The target was the beta-lactamase hydrolase-like protein phosphatase-like domain-containing protein from unclassified Candidatus Tokpelaia.

Target sequence, possibly one domain of the protein: MNIRECGEGIHISGQISVADLPTLSQAGIRTVICNRPDMEVEEQLDFAHIQQAAAKYGITFHYIPVISASDITENNLNDMIAVLNKAERPLLAYCRSGTRSNRIFNLVKNTWKKNRLPFLPKHAIQTEDGR

Starting minibinder sequence: QRERYRRMLREAEERYRFDEALRGRIKSEAEYRRLYREFRRFMNQLRELFGRPPRPYSDESFEEAYGEVSLEDIHEERLDFLRYHIRRLRRLLQ

A model of the two together, with the target as the first chain:
Amino acid sequence: MNIRECGEGIHISGQISVADLPTLSQAGIRTVICNRPDMEVEEQLDFAHIQQAAAKYGITFHYIPVISASDITENNLNDMIAVLNKAERPLLAYCRSGTRSNRIFNLVKNTWKKNRLPFLPKHAIQTEDGR
Amino acid sequence: QRERYRRMLREAEERYRFDEALRGRIKSEAEYRRLYREFRRFMNQLRELFGRPPRPYSDESFEEAYGEVSLEDIHEERLDFLRYHIRRLRRLLQ
């Protein structure tokens, strides 16, 4: 598992496995963001399976699937911003190789700095969840 | 709408077979930049199918998305994208 540090307690990696969880816990990781859509390949360990295995380590998981590094949506950005504002750090974001996680983090970082006015948590955006 | 899903599924499957056959055979970033332009047109057809406006090539340049990404990872991401949408389209046609 190759982890890249991006500052502010944020780490980027490729696909993790259940076997990586003790190492992540020992490194003090408190939050994991999955940027890889479930079912990209048949052998992929889906988000919920890894989340369930992580429960005994006290690691909180978030699912923010990014389909392509070249097609990051406004919903992707808003979800990522909401998690980065609330999540306990240090945190890890992962996808297949880290490319998508790195791309969305850098977009959020630049947008967040330039757009300092109200930056709503996901649950405050009522139209997205049908309320 | 089902006929549009069927056409797009055939195009995605054909493109997947083409890109799978190219795995390991494209040796330069310049060749991938050319393929990315063509792939962007396909991605925009998918966006339109699902009610989203197209993204011009200049907004999502190859360099911004993949400038420090290995050729192997760029290629595998294309295959992942196609597999995802093939599965999505097959579900919609059931």

All structures and effects on binding came from computation, not from experiment.

## Step 1: Glu76

Consider p.Glu76Met, in helix 4 of the binder, which left predicted binding about the same. Glutamate had rested against target Arg96, and methionine did likewise, suggesting that this contact did not depend on a negative charge. The starting design remained the parent, the best design so far and the base for the next substitution.

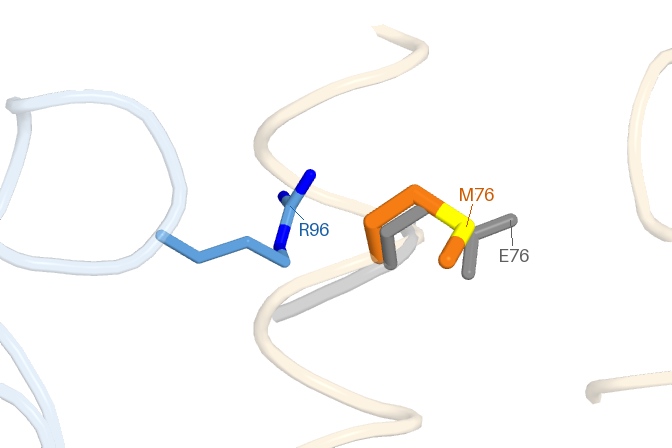
The p.Glu76Met site beside target Arg96, with the old side chain gray, the new one orange and the target blue. Each close-up shows one of several predicted models, with close polar atoms joined by dashes; the text counts only contacts that most of the models share.

## Step 2: Ser61

Following p.Ser61Glu, in helix 3, predicted binding was enhanced. Serine had made no steady contact with the target, and glutamate only grazed target Ser70 and Arg103. Elsewhere, binder Met43 met target Asp71 and binder Tyr66 gained a hydrogen bond to target Ser70, while binder Arg55 and Ala65 lost contacts with Asp71 and Ser70, respectively. Attraction to the positive Arg103 may have helped, though the contacts did not single out a cause. The substitution was carried forward.

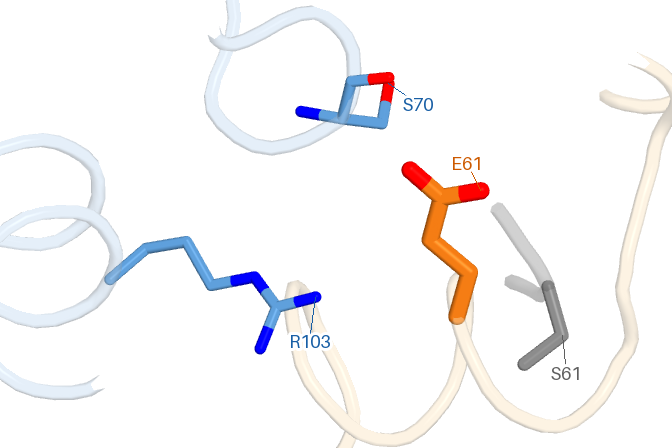
The p.Ser61Glu site near target Ser70 and Arg103, with the old binder laid onto the new pose.

## Step 3: Met43, Tyr66 and Asp73

Binding was modelled for the variant combining p.Met43Gln, p.Tyr66His and p.Asp73Thr, and the result was a large loss relative to the parent. No reliable pose emerged. In the parent, Met43 in helix 2 had touched target Asp71, Tyr66 in helix 3 had engaged target Ser68, Ala69, Ser70 and Thr99, and Asp73 in helix 4 had formed a salt bridge with target Arg96. With three helices altered together, no single substitution could be blamed.

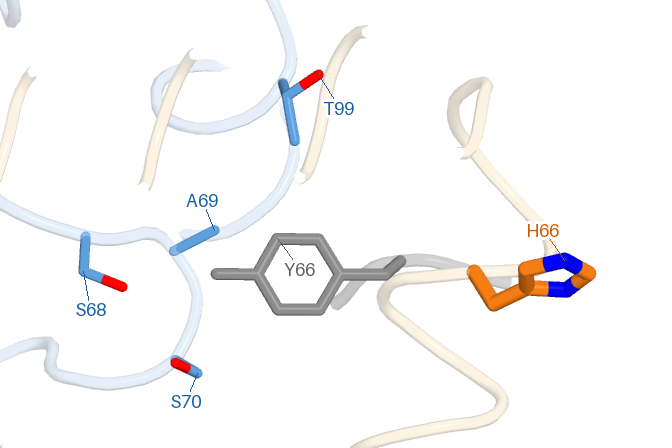
The p.Tyr66His site, laid onto the parent's pose, with target Ser68, Ala69, Ser70 and Thr99.

## Step 4: Tyr36

p.Tyr36Leu, in helix 2: no appreciable change in predicted binding. Tyrosine had hydrogen-bonded to target Ser70, whereas leucine made no lasting contact. Binder Arg40, Met43 and Tyr66 also lost contacts with target Ser70 or Asp71, but binder Arg55 and Tyr57 gained some there, perhaps in compensation. The parent kept Tyr36.

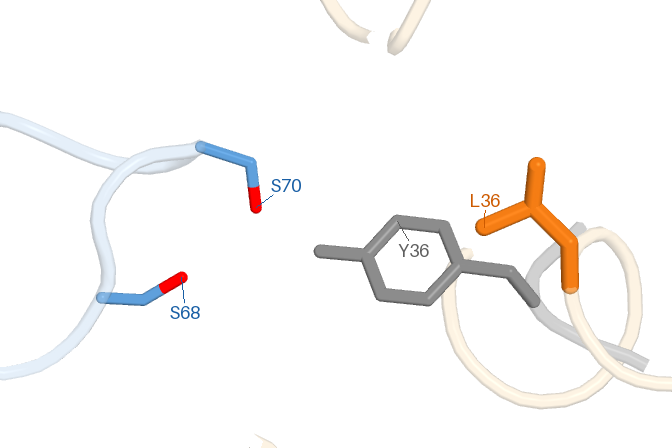
A close view of p.Tyr36Leu with target Ser68 and Ser70.

## Step 5: Arg40

The substitution p.Arg40Met, also in helix 2, was predicted to be a wash. Methionine could not replace the hydrogen bond from arginine to the backbone of target Ser70, and binder Tyr66 lost its bond to that serine too. Both bonds therefore seemed dispensable here, and the parent was retained.

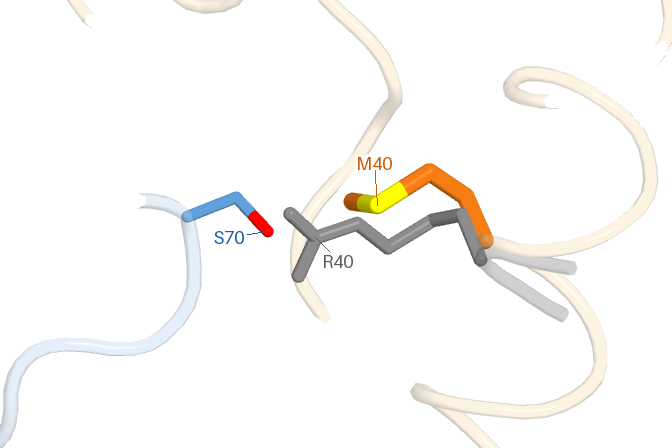
A close view of p.Arg40Met with target Ser70.

## Step 6: Glu77

Consider p.Glu77Asp, in helix 4, which improved predicted binding. Glutamate had hydrogen-bonded to target Ser68 and the Ala69 backbone and leaned on Arg100. Aspartate, one methylene shorter, only brushed target Arg96 and Arg100, while binder Glu76 and Phe81 picked up packing against target Arg96 and Ser68, respectively. The shorter acid may have let the helix settle more snugly while preserving its charge. This variant became the parent.

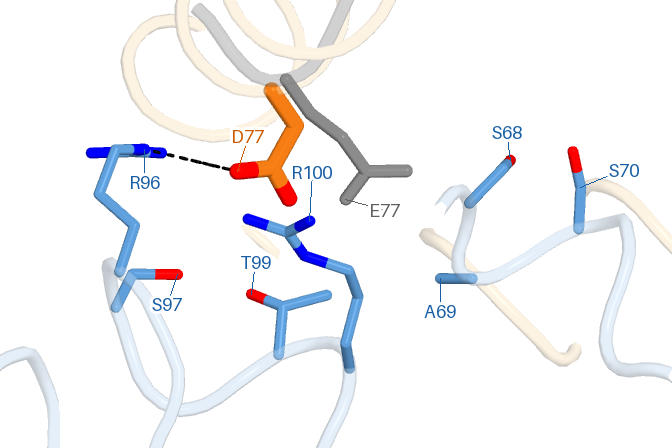
The p.Glu77Asp site among target Ser68, Ala69, Arg96 and Arg100.

## Step 7: Val69

Following p.Val69Ile, in the loop between helices 3 and 4, predicted binding was reduced. Isoleucine kept valine's contact with target Thr99 and also reached Arg103, which gained a salt bridge to binder Glu68. However, binder Tyr66 no longer lay against target Ala69, and binder Asp73 and Glu76 lost contacts with target Arg96. The extra bulk possibly traded valuable interactions for lesser ones. Valine stayed.

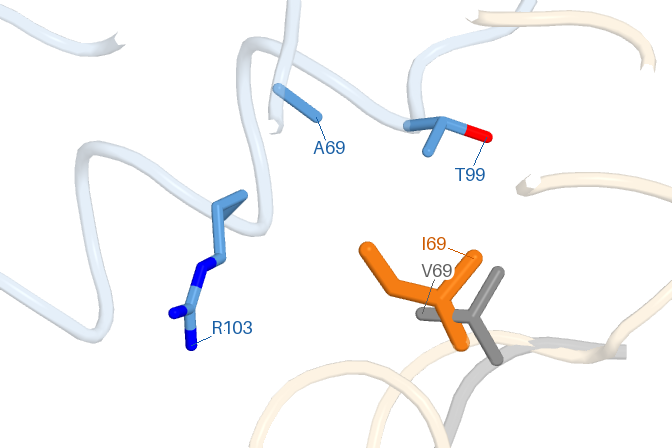
The p.Val69Ile site with target Ala69, Thr99 and Arg103, the old binder superposed on the new pose.

## Step 8: Asp80

Binding was computed for the p.Asp80Tyr variant, and it fell far below that of the parent. From helix 4, aspartate had formed salt bridges with target Arg96 and Arg100, despite lying against the like-charged target Glu40. The variant could not be placed with confidence. Loss of the charge, the bulk of the ring, or both may have been responsible.

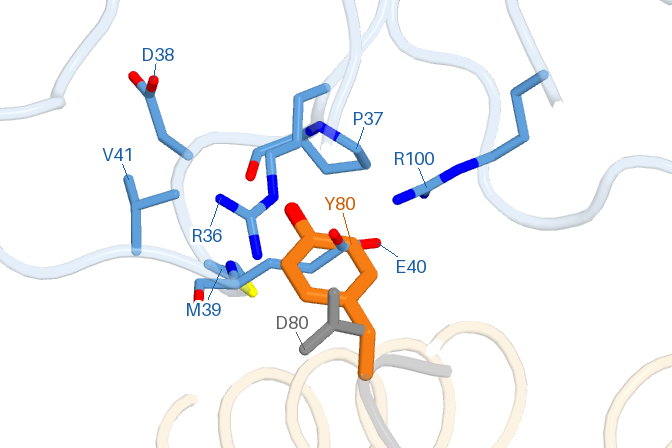
The p.Asp80Tyr site, laid onto the parent's pose, near target Pro37, Met39, Glu40 and Arg100.

## Step 9: Tyr36, Glu64 and Val69

p.Tyr36Arg, p.Glu64Ser and p.Val69Tyr together: a far worse predicted binder. In the parent, Tyr36 had engaged target Ser70, Glu64 in helix 3 had paired with target Arg103, and Val69 had touched target Thr99. The variant had no dependable pose. Crowding at binder position 69 would fit the isoleucine result, but its share could not be separated.

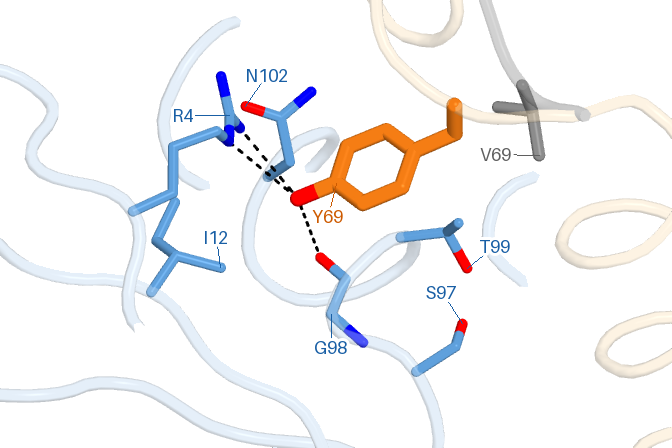
A close view of p.Val69Tyr with target Ser97, Gly98, Thr99 and Asn102.

## Step 10: Arg52

The substitution p.Arg52Leu, in the loop after helix 2, was likely neutral, according to the prediction. It removed a salt bridge to target Asp71, and leucine found no steady partner, while binder Arg55 gained a hydrogen bond to the backbone of target Ile72. Binder Arg47 also paired with Asp71, which may have made Arg52 redundant. The parent was unchanged.

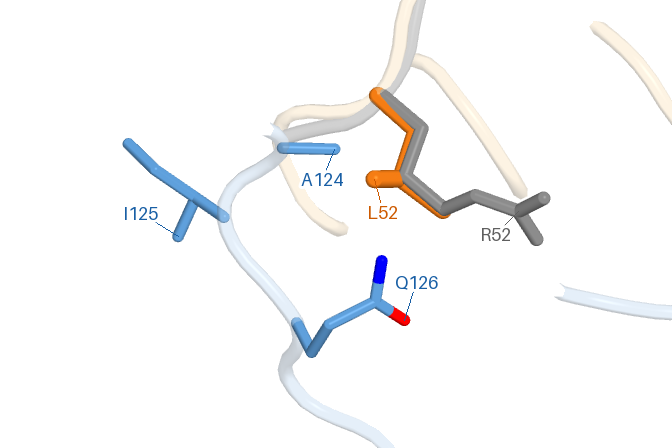
The p.Arg52Leu site with target Ala124, Ile125 and Gln126, the old binder laid onto the new pose.

## Step 11: Tyr66

Consider p.Tyr66Met, which greatly worsened predicted binding. The tyrosine had lain against target Ala69 and Ser70, but methionine held no steady contact. Despite new contacts elsewhere, helix 4 lost the links from Asp73 and Glu76 to target Arg96 and from Asp80 to target Glu40. The broad, rigid ring probably helped seat the binder in a way that a flexible chain could not.

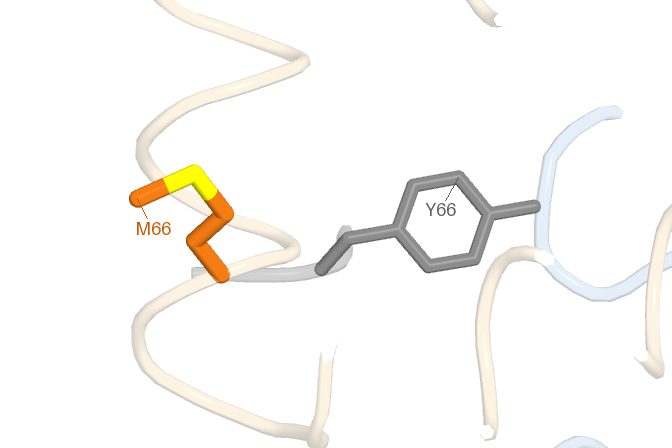
The p.Tyr66Met site, with the old binder superposed on the new pose.

## Step 12: Phe81

Following p.Phe81Lys, in helix 4, predicted binding was sharply reduced. Phenylalanine had covered target Ile67 and Ser68, and no trustworthy pose was found with lysine. A charged amine is costly to bury and presumably made a poor partner for the nonpolar isoleucine. The parent kept its ring.

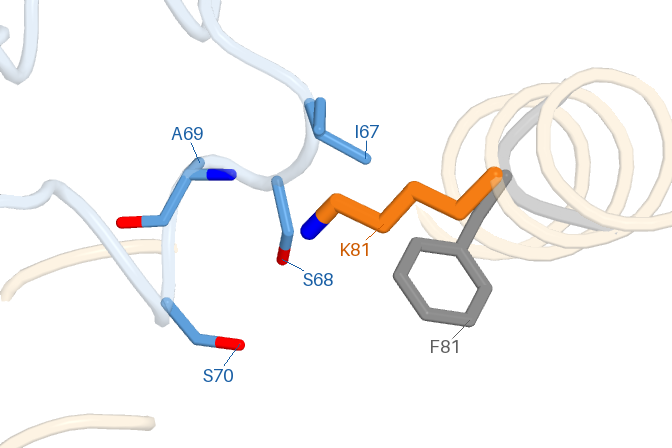
The p.Phe81Lys site, laid onto the parent's pose, beside target Ile67, Ser68, Ala69 and Ser70.

## Step 13: Asp80

Binding was modelled for the p.Asp80Ser variant, and the result was a loss relative to the parent. Serine gave up the salt bridges to target Arg96 and Arg100 and merely skimmed Glu40 and Ile67, while binder Tyr84 lost contact with target Pro37. Since small and large neutral replacements had both fared worse, the charge of Asp80 appeared to outweigh any repulsion from target Glu40.

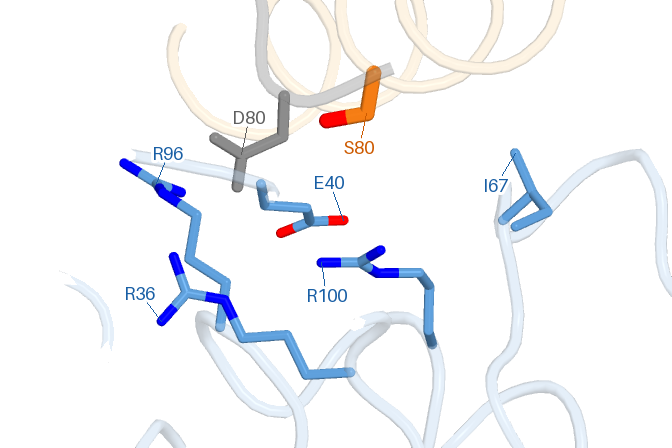
The p.Asp80Ser site among target Glu40, Ile67, Arg96 and Arg100.

## Step 14: Ala65

p.Ala65Tyr, in helix 3: a much weaker binder in the prediction. Tyrosine kept alanine's contact with target Ala69 and added one with Arg103, and binder Met43 and Glu68 gained contacts too. Yet binder Tyr36, Tyr66 and Asp73 lost interactions with target Ser70, Ala69 and Arg96, respectively. The large ring may have acted as a wedge where a methyl group had allowed close approach.

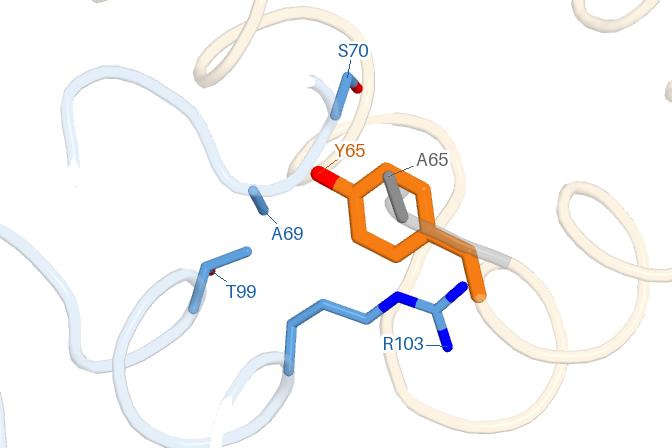
A close view of p.Ala65Tyr with target Ala69, Ser70, Thr99 and Arg103.

## Step 15: Arg47, Arg83 and Arg87

The combination of p.Arg47Asn, p.Arg83Trp and p.Arg87Lys was computed to be roughly a wash. In helix 2, Asn47 replaced a salt bridge to target Asp71 with a hydrogen bond. In helix 4, Trp83 lay against target Glu40, which arginine had scarcely reached, and Lys87 preserved both the packing and the backbone hydrogen bond with target Met39. Binder Tyr36 lost its bond to target Ser70. Each substitution may have been tolerated, or their effects may have cancelled. None was kept.

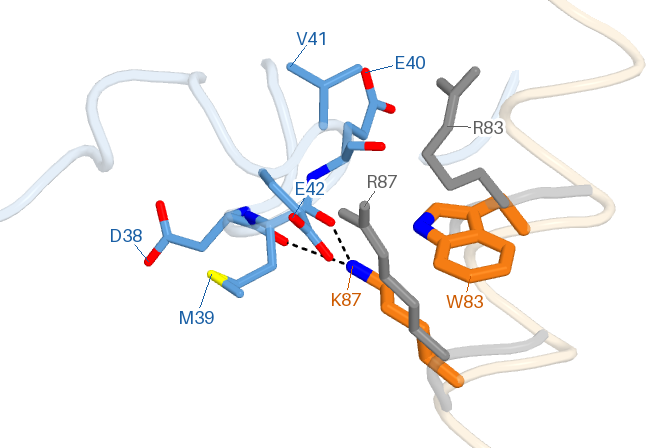
The p.Arg87Lys and p.Arg83Trp sites beside target Met39, Glu40 and Val41.

## Step 16: Tyr66

Consider p.Tyr66Arg, which made predicted binding far worse. Arginine did not take up the ring's contacts with target Ala69 and Ser70, and the binder shifted. Some new contacts formed, but binder Tyr36 lost its bond to target Ser70, and binder Asp73 and Glu76 again lost their hold on target Arg96. As with methionine, length seemed no substitute for an aromatic face.

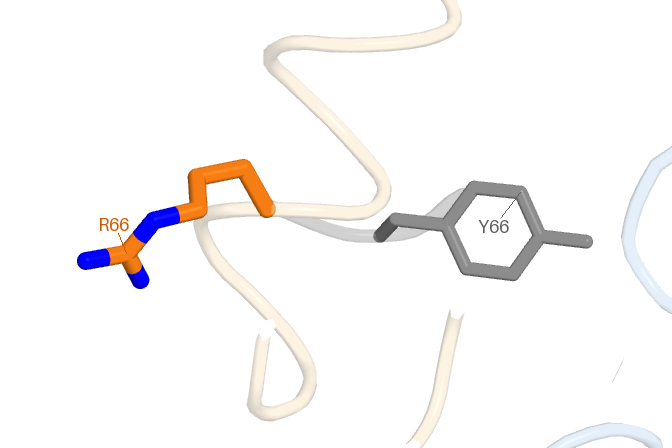
The p.Tyr66Arg site, with the old binder laid onto the new pose.

## Step 17: Arg52, Asp73 and Asp77

Following p.Arg52Tyr, p.Asp73Leu and p.Asp77Gln, predicted binding was greatly reduced, and the pose was uncertain. The parent's Arg52 had paired with target Asp71 and its Asp73 with target Arg96, while its Asp77 had lightly touched target Arg96 and Arg100. Because position 52 had tolerated leucine, removing two acids beside the target's arginines was the likelier cause, though this was not isolated.

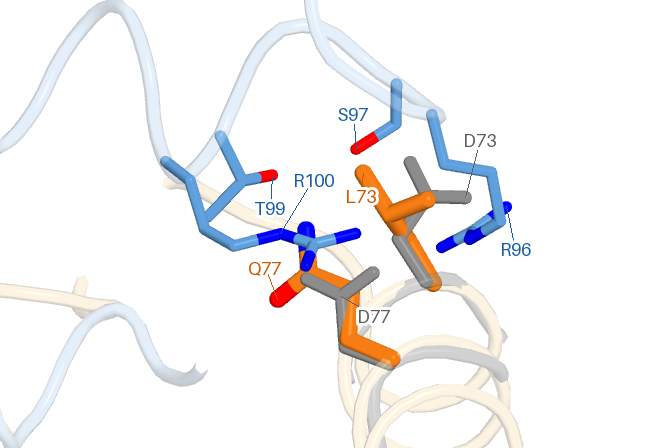
The p.Asp77Gln and p.Asp73Leu sites, laid onto the parent's pose, with target Arg96, Ser97, Thr99 and Arg100.

## Step 18: Tyr36, Arg40 and Glu64

Binding was computed for the variant carrying p.Tyr36Phe, p.Arg40His and p.Glu64Asp, and the result was a gain over the parent. Phe36 still rested on target Ser70 but lacked tyrosine's hydrogen bond. His40 gave up arginine's bond to that serine's backbone, and Asp64 only just reached target Arg103, where glutamate had formed a salt bridge. These thinner contacts did not explain the gain, and no one substitution could be credited. All three were kept.

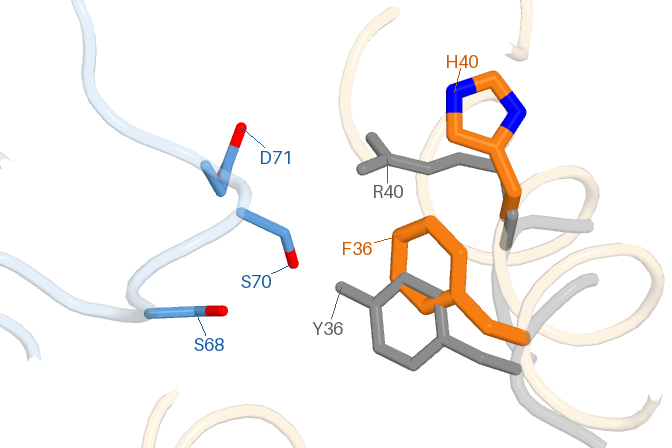
The p.Tyr36Phe and p.Arg40His sites with target Ser68, Ser70 and Asp71.

## What the predictions favored

The best design carried p.Tyr36Phe, p.Arg40His, p.Ser61Glu, p.Glu64Asp and p.Glu77Asp. It had a confidently modelled interface and was predicted to bind far better than the starting design.

Its sequence: QRERYRRMLREAEERYRFDEALRGRIKSEAEYRRLFREFHRFMNQLRELFGRPPRPYSDEEFEDAYGEVSLEDIHEDRLDFLRYHIRRLRRLLQ

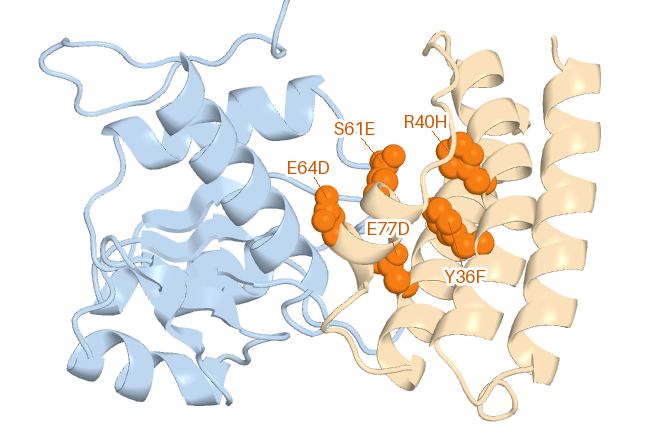
The whole final complex, with the target pale blue, the binder pale orange and side chains that differ from the start as orange spheres.

The predictions favored short acids along binder helix 4. Asp80 paired with target Arg96 and Arg100, and Asp73, never changed alone, engaged target Arg96 and Ser97. In the final model, Asp77 made the hydrogen bonds to target Ser68 and the Ala69 backbone that glutamate had once supplied.

They also favored aromatic rings against the target loop from Ile67 to Asp71, supplied by binder Tyr66 and Phe81, with compact side chains at binder Ala65 and Val69. Binder Tyr84, which covered target Pro37 and Ile67, went untested. Binder positions 36, 40, 52 and 76 were more forgiving, as were 47, 83 and 87 when changed together.

The changes to avoid, on these predictions, were neutralizing binder Asp80, replacing the rings at 66 or 81 with flexible chains, and enlarging binder residues 65 or 69. Extra contacts near target Arg103 did not rescue designs that had lost both the packing of binder Tyr66 on target Ala69 and the salt bridge from binder Asp73 to target Arg96.